# Refining a minibinder against a Cytophagales cytochrome c

The starting design is a 64-residue minibinder with two helices, and it has no reliably predicted position on its target, cytochrome c from Cytophagales. Nothing here comes from a binding experiment: structures and outcomes alike are computed.

Target sequence: MKNFKPTLLILVIFLTSCGTSPKKTADEKPVDRRTEIRLTQYMVQGKVLYQTYCSNCHQADGTGLGKLYPPLAGSDYLMADLKEVACLIKNGKTGEIMVNGVSYNQMMPANTHLTPIEIAEIVTYISNSWGNEAGISATRDVTQWLKNCDQAEN

Starting binder sequence: NKEIIKILKIIIEILSYQQERLEQRLEEEQEKGGNTKKQKQLEKELQIVMKIRGILQMIKMALA

Computed backbone of the complex, before any changes:
């Protein structure tokens, strides 16, 4: 009779431990793991910002609209120079550009209210969506790019 | 809705500043060798700030 209580206690412990195994991915990896977490977070935030500020013209799937708004999906212009893209998001763009061999001459309005982190998140989203792959555009890098939009390296 | 959007813009700006600071501090901790309790705390705080900021952006978009 007295030995039954320890058995019941063990059963209770098993029941409580079974339901609390959250399946965290291994987060003990040093730099690469943390970079992947930040990339994922930028992709989520960048999607919201893209839907807010960009998708009316470039469309939700990044395909643009005819000859009026260029595609971002598979865009050679986008992937060639992310600094230039960050700058044109902030400051706007006028004049003719070539995207995948097609000429576009529609004005893109400025977004001067966007902060460097918001622009970094948008650039990360569009450069890693729809088959594009560039990795994270870190806010520290984008902040420096935006200070030098008139200059490539100087 | 205009007043609510103005308030959301201010809060989002504050959260964007906090996110930038947390990212900078996290990079500094990673350069010190990484994998510290301070680094894990900064990661948690960053995730919270980013999630809240994302929700507020979605609300602002719905009101615009």

Every mutation is in the binder. Each mutant is built from the running best, initially the starting design, and compared with it.

## 1. p.Glu28Asn

With p.Glu28Asn, the predicted strength of the complex stays about as before. The mutation removes a negative charge from the binder's first helix, but neither version docks clearly enough to assign contacts. The starting design remains the running best.

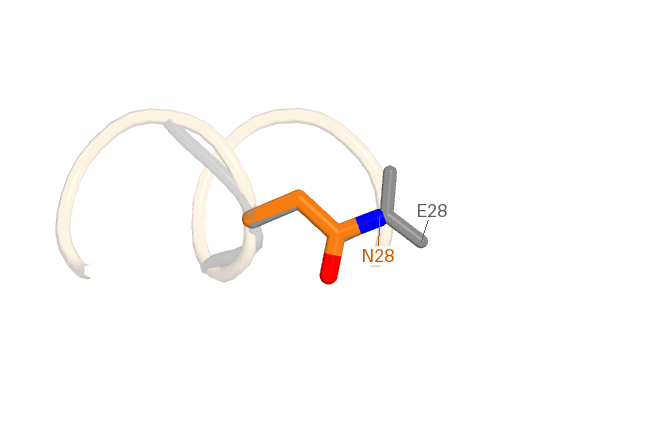
The p.Glu28Asn site, with the old binder laid onto the new pose; close-ups show old side chains in gray, new ones in orange and target residues in blue, though none is near enough here. In every panel, a dashed line is a polar contact in that particular model; only those that persist from model to model count as bonds in the text.

## 2. p.Glu23Met

Carrying p.Glu23Met, the binder is expected to attach less firmly. A flexible, nonpolar side chain replaces an acid in the first helix. Placement is uncertain before and after, so contacts cannot explain the decline, and the mutation is dropped.

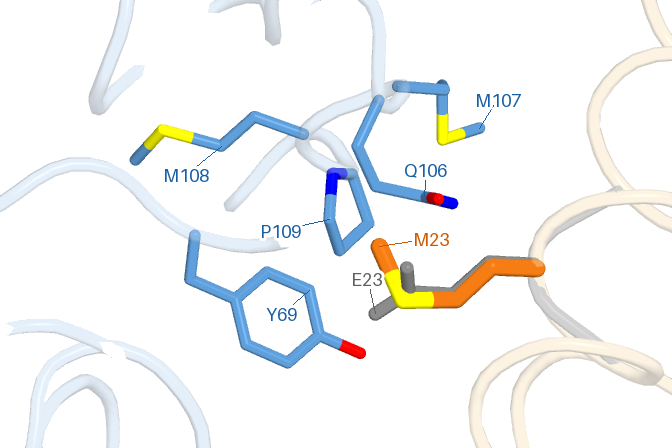
The p.Glu23Met site near target Tyr69, Met107 and Met108, with the old binder laid onto the new pose.

## 3. p.Ser16Leu, p.Glu23Trp, p.Arg53Leu and p.Gln57Trp

In the prediction, the mutant combining p.Ser16Leu, p.Glu23Trp, p.Arg53Leu and p.Gln57Trp seems to bind less strongly than the running best. Polar side chains on both helices become hydrophobic, yet the added greasy surface yields no dependable binding mode. None of these changes is kept.

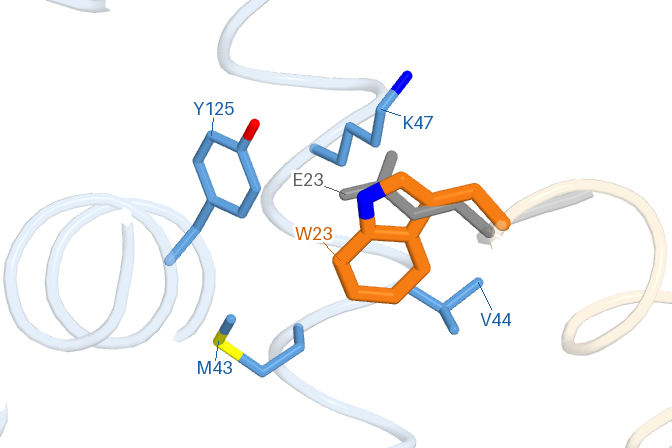
The p.Glu23Trp site near target Met43, Val44, Lys47 and Tyr125, with the old binder laid onto the new pose.

## 4. p.Ser16Asn, p.Gln39Met, p.Lys40Arg and p.Gly54Val

In terms of predicted binding, the set p.Ser16Asn, p.Gln39Met, p.Lys40Arg and p.Gly54Val is a large improvement over the running best. The binder now takes a definite position on a mostly helical target surface.

In the binder's first helix, Asn16 hydrogen-bonds to target Thr115 and Glu118 and rests against Ile117 and Glu118. Its amide reaches farther than serine's hydroxyl and can both donate and accept hydrogen bonds. In the second helix, binder Val54 supplies a nonpolar side chain where glycine had none, meeting target Val44 and Gln45, with a backbone hydrogen bond to the latter. Binder Met39 lies along target Arg34, while binder Arg40 has no lasting partner.

Asn16 and Val54 plausibly anchor a binder helix each, but no single mutation can be credited. All four are carried forward.

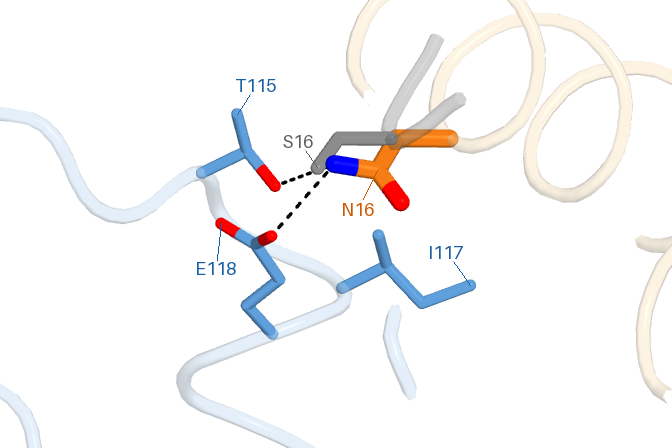
The p.Ser16Asn site with target Thr115, Ile117 and Glu118.

## 5. p.Glu23Arg, p.Leu26Phe, p.Glu43Pro and p.Gln47Phe

As modelled, the mutant with p.Glu23Arg, p.Leu26Phe, p.Glu43Pro and p.Gln47Phe looks like a far worse binder than the running best, and it loses its defined position.

Previously, binder Glu23 formed a salt bridge with target Arg38 and a hydrogen bond with Tyr42, while binder Glu43 paired with target Arg34. Binder Leu26 and Gln47 only grazed the surface. Removing acids and adding a positive charge beside target arginines is probably unfavorable, and proline may also distort the second helix. The set is discarded.

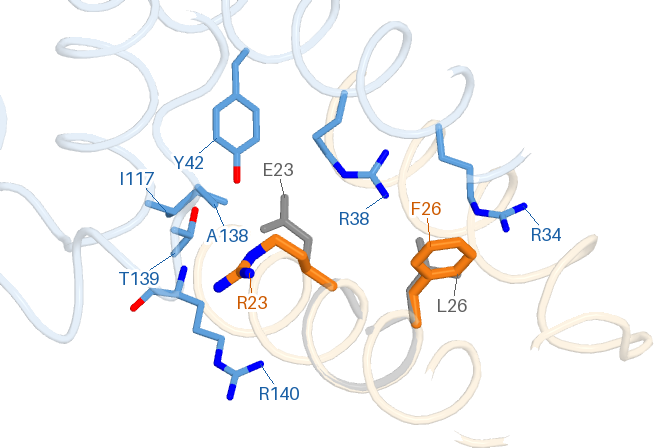
The p.Glu23Arg and p.Leu26Phe sites, laid onto the earlier pose, with target Arg34, Arg38, Tyr42 and Arg140.

## 6. p.Lys9Tyr, p.Gln30Ile, p.Arg53Met and p.Ala62Gly

Owing to p.Lys9Tyr, p.Gln30Ile, p.Arg53Met and p.Ala62Gly, the modelled complex weakens greatly, and its arrangement becomes uncertain.

Binder Lys9 and Ala62 had no persistent contacts, and Gln30 only brushed target Val31 and Arg34. Binder Arg53, however, leaned on target Gln45 and formed a salt bridge with Glu121, which methionine cannot do. That loss is a likely contributor, though it is not isolated. The running best is unchanged.

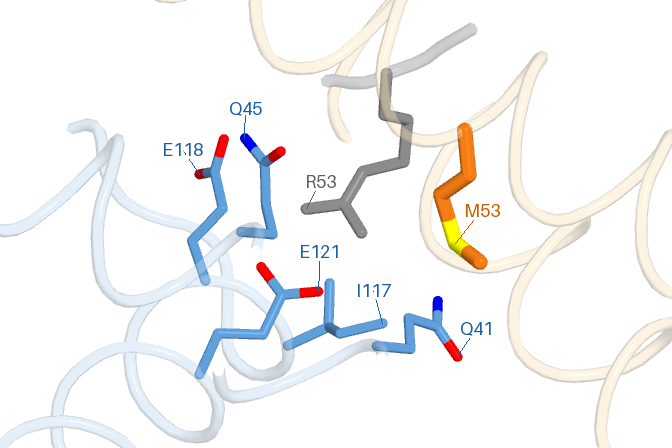
The p.Arg53Met site with target Gln45, Ile117 and Glu121.

## 7. p.Gln19Arg, p.Leu26Gly, p.Gln30Tyr and p.Gln47Tyr

Carrying p.Gln19Arg, p.Leu26Gly, p.Gln30Tyr and p.Gln47Tyr, the binder is predicted to attach far less firmly, with no clear docking position.

Binder Gln19 had rested against target Ile117, while the other replaced residues made only glancing contacts. A longer, charged arginine may fit poorly there, and glycine may loosen the first helix. These mutations are left behind.

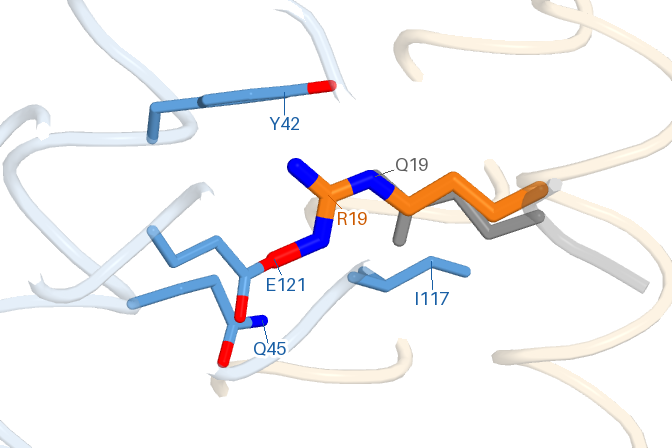
The p.Gln19Arg site with target Tyr42, Gln45, Ile117 and Glu121.

## 8. p.Met39Ile and p.Lys60Val

It seems from the computation that the p.Met39Ile and p.Lys60Val mutant binds about as strongly as the running best.

Binder Ile39 only skims target Arg34, where methionine made fuller contact, and binder Val60 gives up lysine's hydrogen bond to target Tyr53. Neither interaction appears essential, although opposing effects could cancel. Neither mutation is adopted.

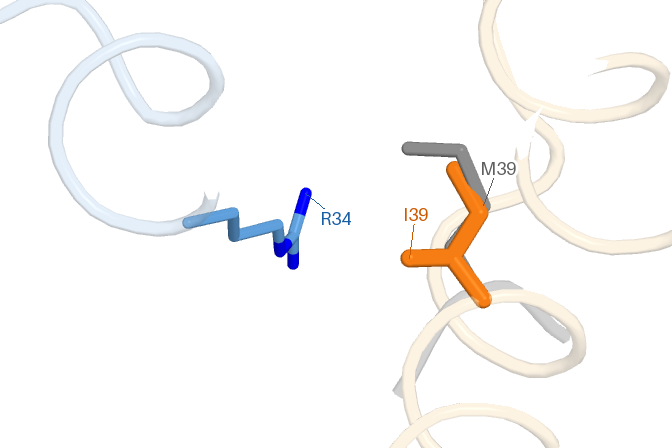
The p.Met39Ile site with target Arg34.

## 9. p.Lys60Leu

For predicted binding, p.Lys60Leu is an improvement over the running best.

The hydrogen bond to target Tyr53 gives way to a light touch, and binder Gln57 gains a hydrogen bond to target Thr52. Simply removing lysine may not be enough, since the mutant containing valine here brought no gain. Leucine reaches farther than valine and favors helices more, which might help seat this segment. Leu60 joins the running best.

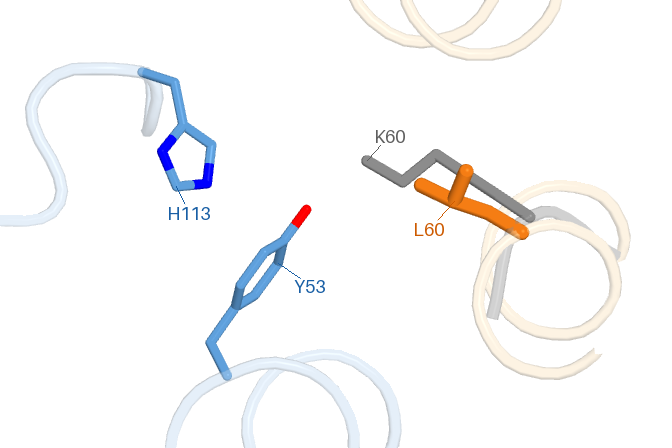
The p.Lys60Leu site with target Tyr53 and His113.

## 10. p.Gln19Arg and p.Leu26Ala

The mutant with p.Gln19Arg and p.Leu26Ala looks, in prediction, like a much worse binder than the running best.

Binder Gln19 and Leu26 had sat against target Ile117 and Arg34, respectively, and now no trustworthy placement remains. Alanine suits helices, so glycine's flexibility is probably not the whole story of mutant 7. Both mutants introduce Arg19 and shorten Leu26 in the binder, leaving those causes entangled. The pair is dropped.

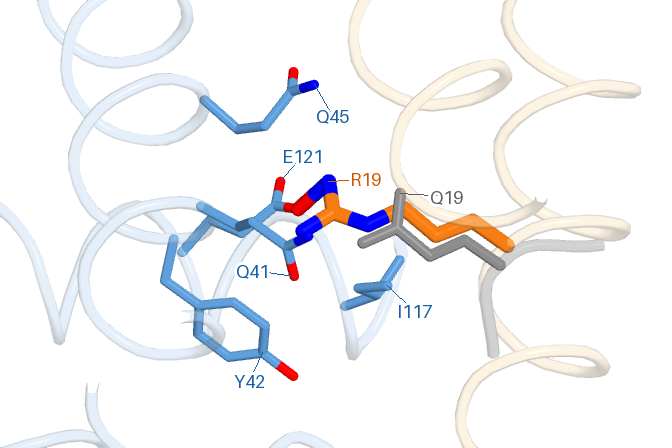
The p.Gln19Arg site with target Gln41, Tyr42, Gln45, Ile117 and Glu121.

## 11. p.Glu31Gln and p.Leu46Met

After p.Glu31Gln and p.Leu46Met, the complex is computed to hold about as well as before.

Binder position 31 loses its salt bridge to target Arg140, and position 46 trades a faint contact with target Arg38 for one with Gln41. This salt bridge appears dispensable, as charge pairs exposed to water often are. The running best stays as it is.

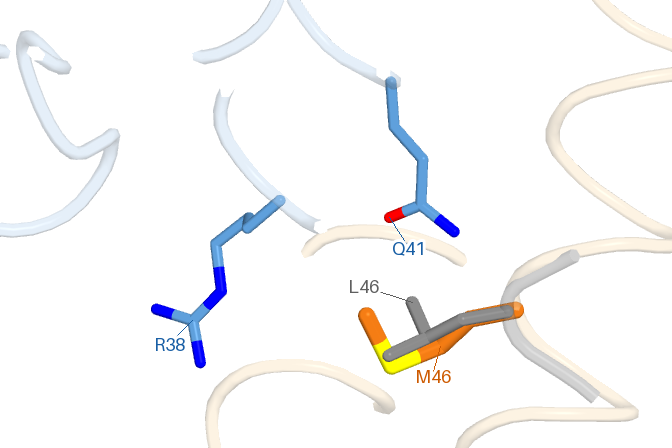
The p.Leu46Met site with target Arg38 and Gln41.

## 12. p.Gln57Met

With p.Gln57Met, the binder is expected to hold the target far less firmly.

Methionine keeps glutamine's contacts with target Val48 and Leu49 and adds Gln45, but loses the hydrogen bond to Thr52. Elsewhere, hydrogen bonds to target Gln45 rearrange, binder Gln19 gains one to target Glu121, and binder Leu26 leaves target Arg34. The new contacts evidently do not compensate, suggesting that glutamine's amide helps align the interface. Binder Gln57 is retained.

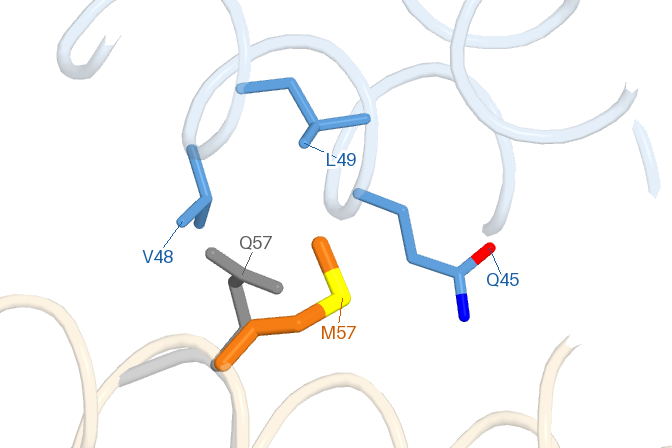
The p.Gln57Met site with target Gln45, Val48 and Leu49, with the old binder laid onto the new pose.

## 13. p.Gln30Tyr and p.Glu43Phe

The modelled p.Gln30Tyr and p.Glu43Phe mutant seems to bind far less strongly than the running best, and no longer settles in a clear position.

In the running best, binder Glu43 lies against target Arg34 and forms a salt bridge with Arg38, while binder Gln30 lightly meets target Val31 and Arg34. Lost charge pairing, aromatic crowding or both could be responsible. Neither change is kept.

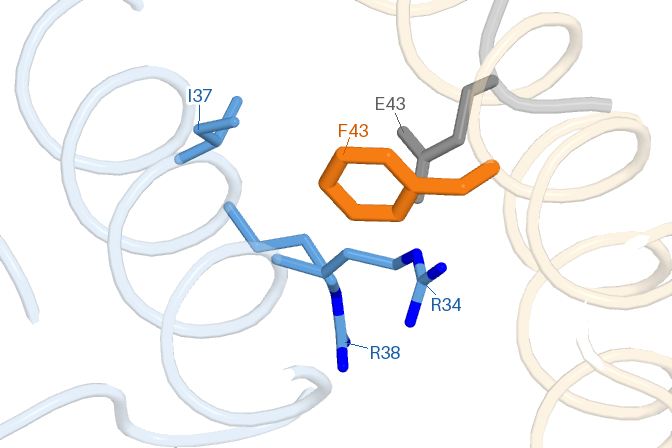
The p.Glu43Phe site with target Arg34, Ile37 and Arg38.

## 14. p.Met39Leu and p.Glu43Lys

In terms of computed binding, p.Met39Leu with p.Glu43Lys is a large step backward.

Both positions lose their hold on target Arg34, as does binder Leu26, and the salt bridge from position 43 to target Arg38 disappears. Lysine is probably repelled by these arginines. Since position 39 tolerated a change in mutant 8, charge reversal is the likelier cause. The pair is rejected.

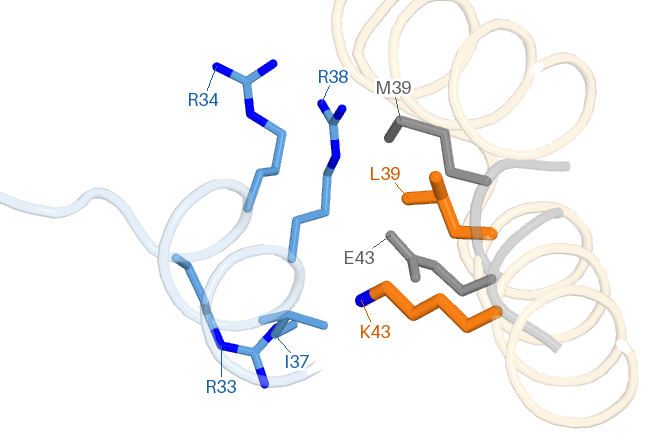
The p.Glu43Lys and p.Met39Leu sites with target Arg33, Arg34, Ile37 and Arg38.

## 15. p.Glu23Asp

The p.Glu23Asp mutant looks like a far poorer binder than the running best in the prediction.

Aspartate keeps the charge and the hydrogen bond to target Tyr42 but no longer nestles against that residue, and binder Leu26 loses contact with target Arg34. The side chain is only one methylene shorter, so reach appears to matter here. Binder Glu23 stays.

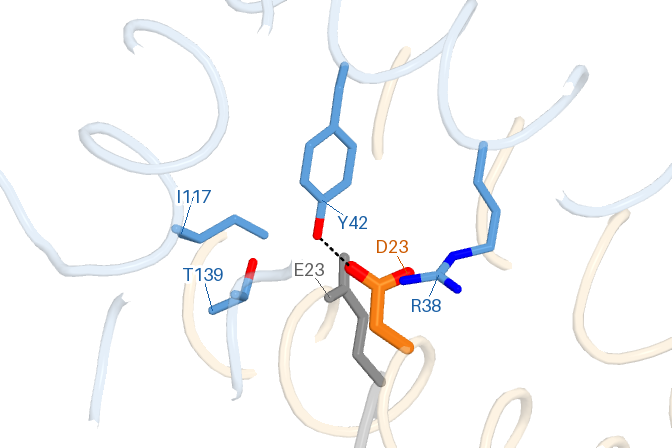
The p.Glu23Asp site with target Arg38, Tyr42, Ile117 and Thr139.

## 16. p.Glu43Ile, p.Gln47Phe, p.Val54Ala and p.Gln57Tyr

Owing to p.Glu43Ile, p.Gln47Phe, p.Val54Ala and p.Gln57Tyr, the predicted complex weakens sharply and loses its defined geometry.

The set removes the acid facing target Arg38, puts a ring near Gln41, shrinks the side chain against Gln45 and replaces the amide bonded to Thr52. Any of these could contribute, and none is carried forward.

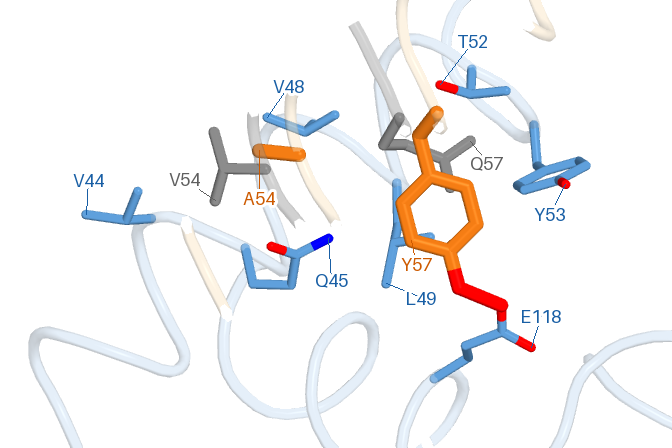
The p.Gln57Tyr and p.Val54Ala sites with target Val44, Gln45, Val48, Leu49 and Thr52.

## 17. p.Glu13Tyr and p.Met50Phe

Carrying p.Glu13Tyr and p.Met50Phe, the binder is predicted to attach much more firmly.

Binder Tyr13 rests on target Thr115, where glutamate had no stable partner. Binder Phe50 keeps methionine's contact with target Gln41 and extends to Val44. Binder Gln47 gains a hydrogen bond to target Gln41, and the backbone hydrogen bond to target Gln45 passes from binder Val54 to Arg53, although binder Glu43 no longer lies against target Arg34.

The rings plausibly cover surface that was underused, but their shares cannot be separated. Both enter the running best.

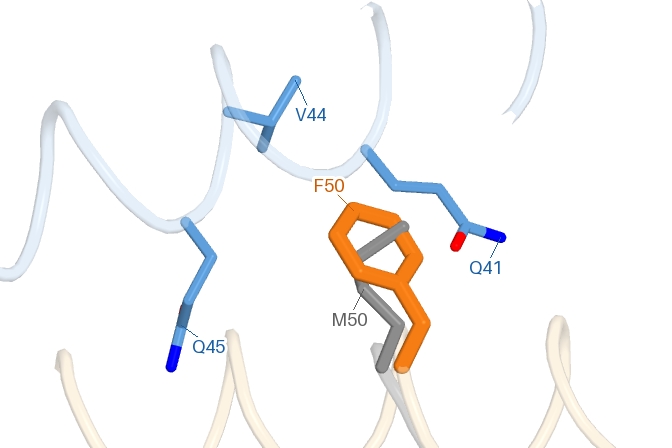
The p.Met50Phe site with target Gln41, Val44 and Gln45.

## 18. p.Arg53Trp and p.Met58Tyr

It seems from the model that the p.Arg53Trp and p.Met58Tyr mutant binds far less strongly than the running best, with no reliable placement.

Binder Arg53 had linked target Gln45, Ile117 and Glu121, while binder Met58 lay against target Val48. As in mutant 6, the salt bridge to target Glu121 becomes impossible, though either bulky ring might also clash. Both mutations are discarded.

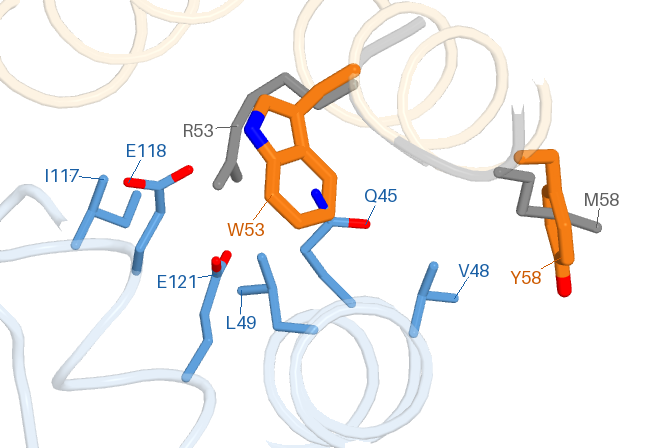
The p.Arg53Trp and p.Met58Tyr sites, laid onto the earlier pose, with target Gln45, Val48, Ile117 and Glu121.

## What this target wants from a binder

The best design overall is mutant 17, with a confidently modelled interface and far better predicted binding than the start. It carries p.Glu13Tyr, p.Ser16Asn, p.Gln39Met, p.Lys40Arg, p.Met50Phe, p.Gly54Val and p.Lys60Leu.

Final binder sequence: NKEIIKILKIIIYILNYQQERLEQRLEEEQEKGGNTKKMRQLEKELQIVFKIRVILQMILMALA

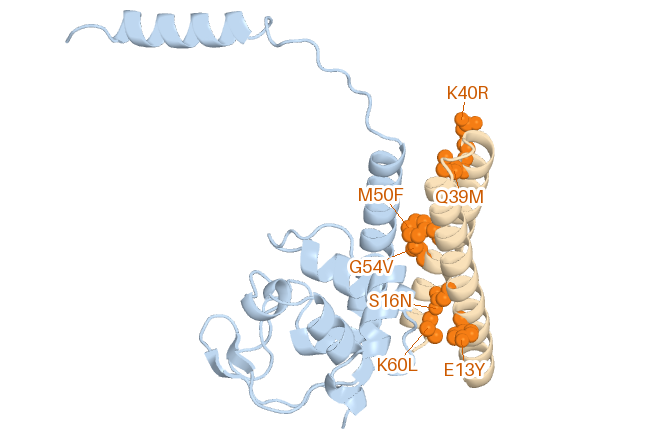
The final complex, with the target in pale blue, the binder in pale orange and side chains that differ from the start as orange spheres.

The clearest preferences come from single mutations. The predictions favor a binder with glutamate at 23, long enough to lie against target Tyr42; glutamine at 57, touching target Val48 and Leu49 while hydrogen-bonding to Thr52; and leucine over lysine at 60.

With less certainty about each residue, they favor aromatic rings at binder positions 13 and 50, facing target Thr115 and the Gln41–Val44 surface, a small amide at 16 for target Thr115 and Glu118, and valine at 54 against target Val44 and Gln45. They also favor complementary charges, with binder Glu43 facing target Arg38 and binder Arg53 facing target Glu121.

The predictions argue against placing positive charges opposite target Arg34 and Arg38, combining arginine at binder position 19 with a shortened side chain at 26, and trading well-paired polar residues for hydrophobic ones. Added nonpolar bulk fares best where it extends the contact surface and leaves those polar residues in place.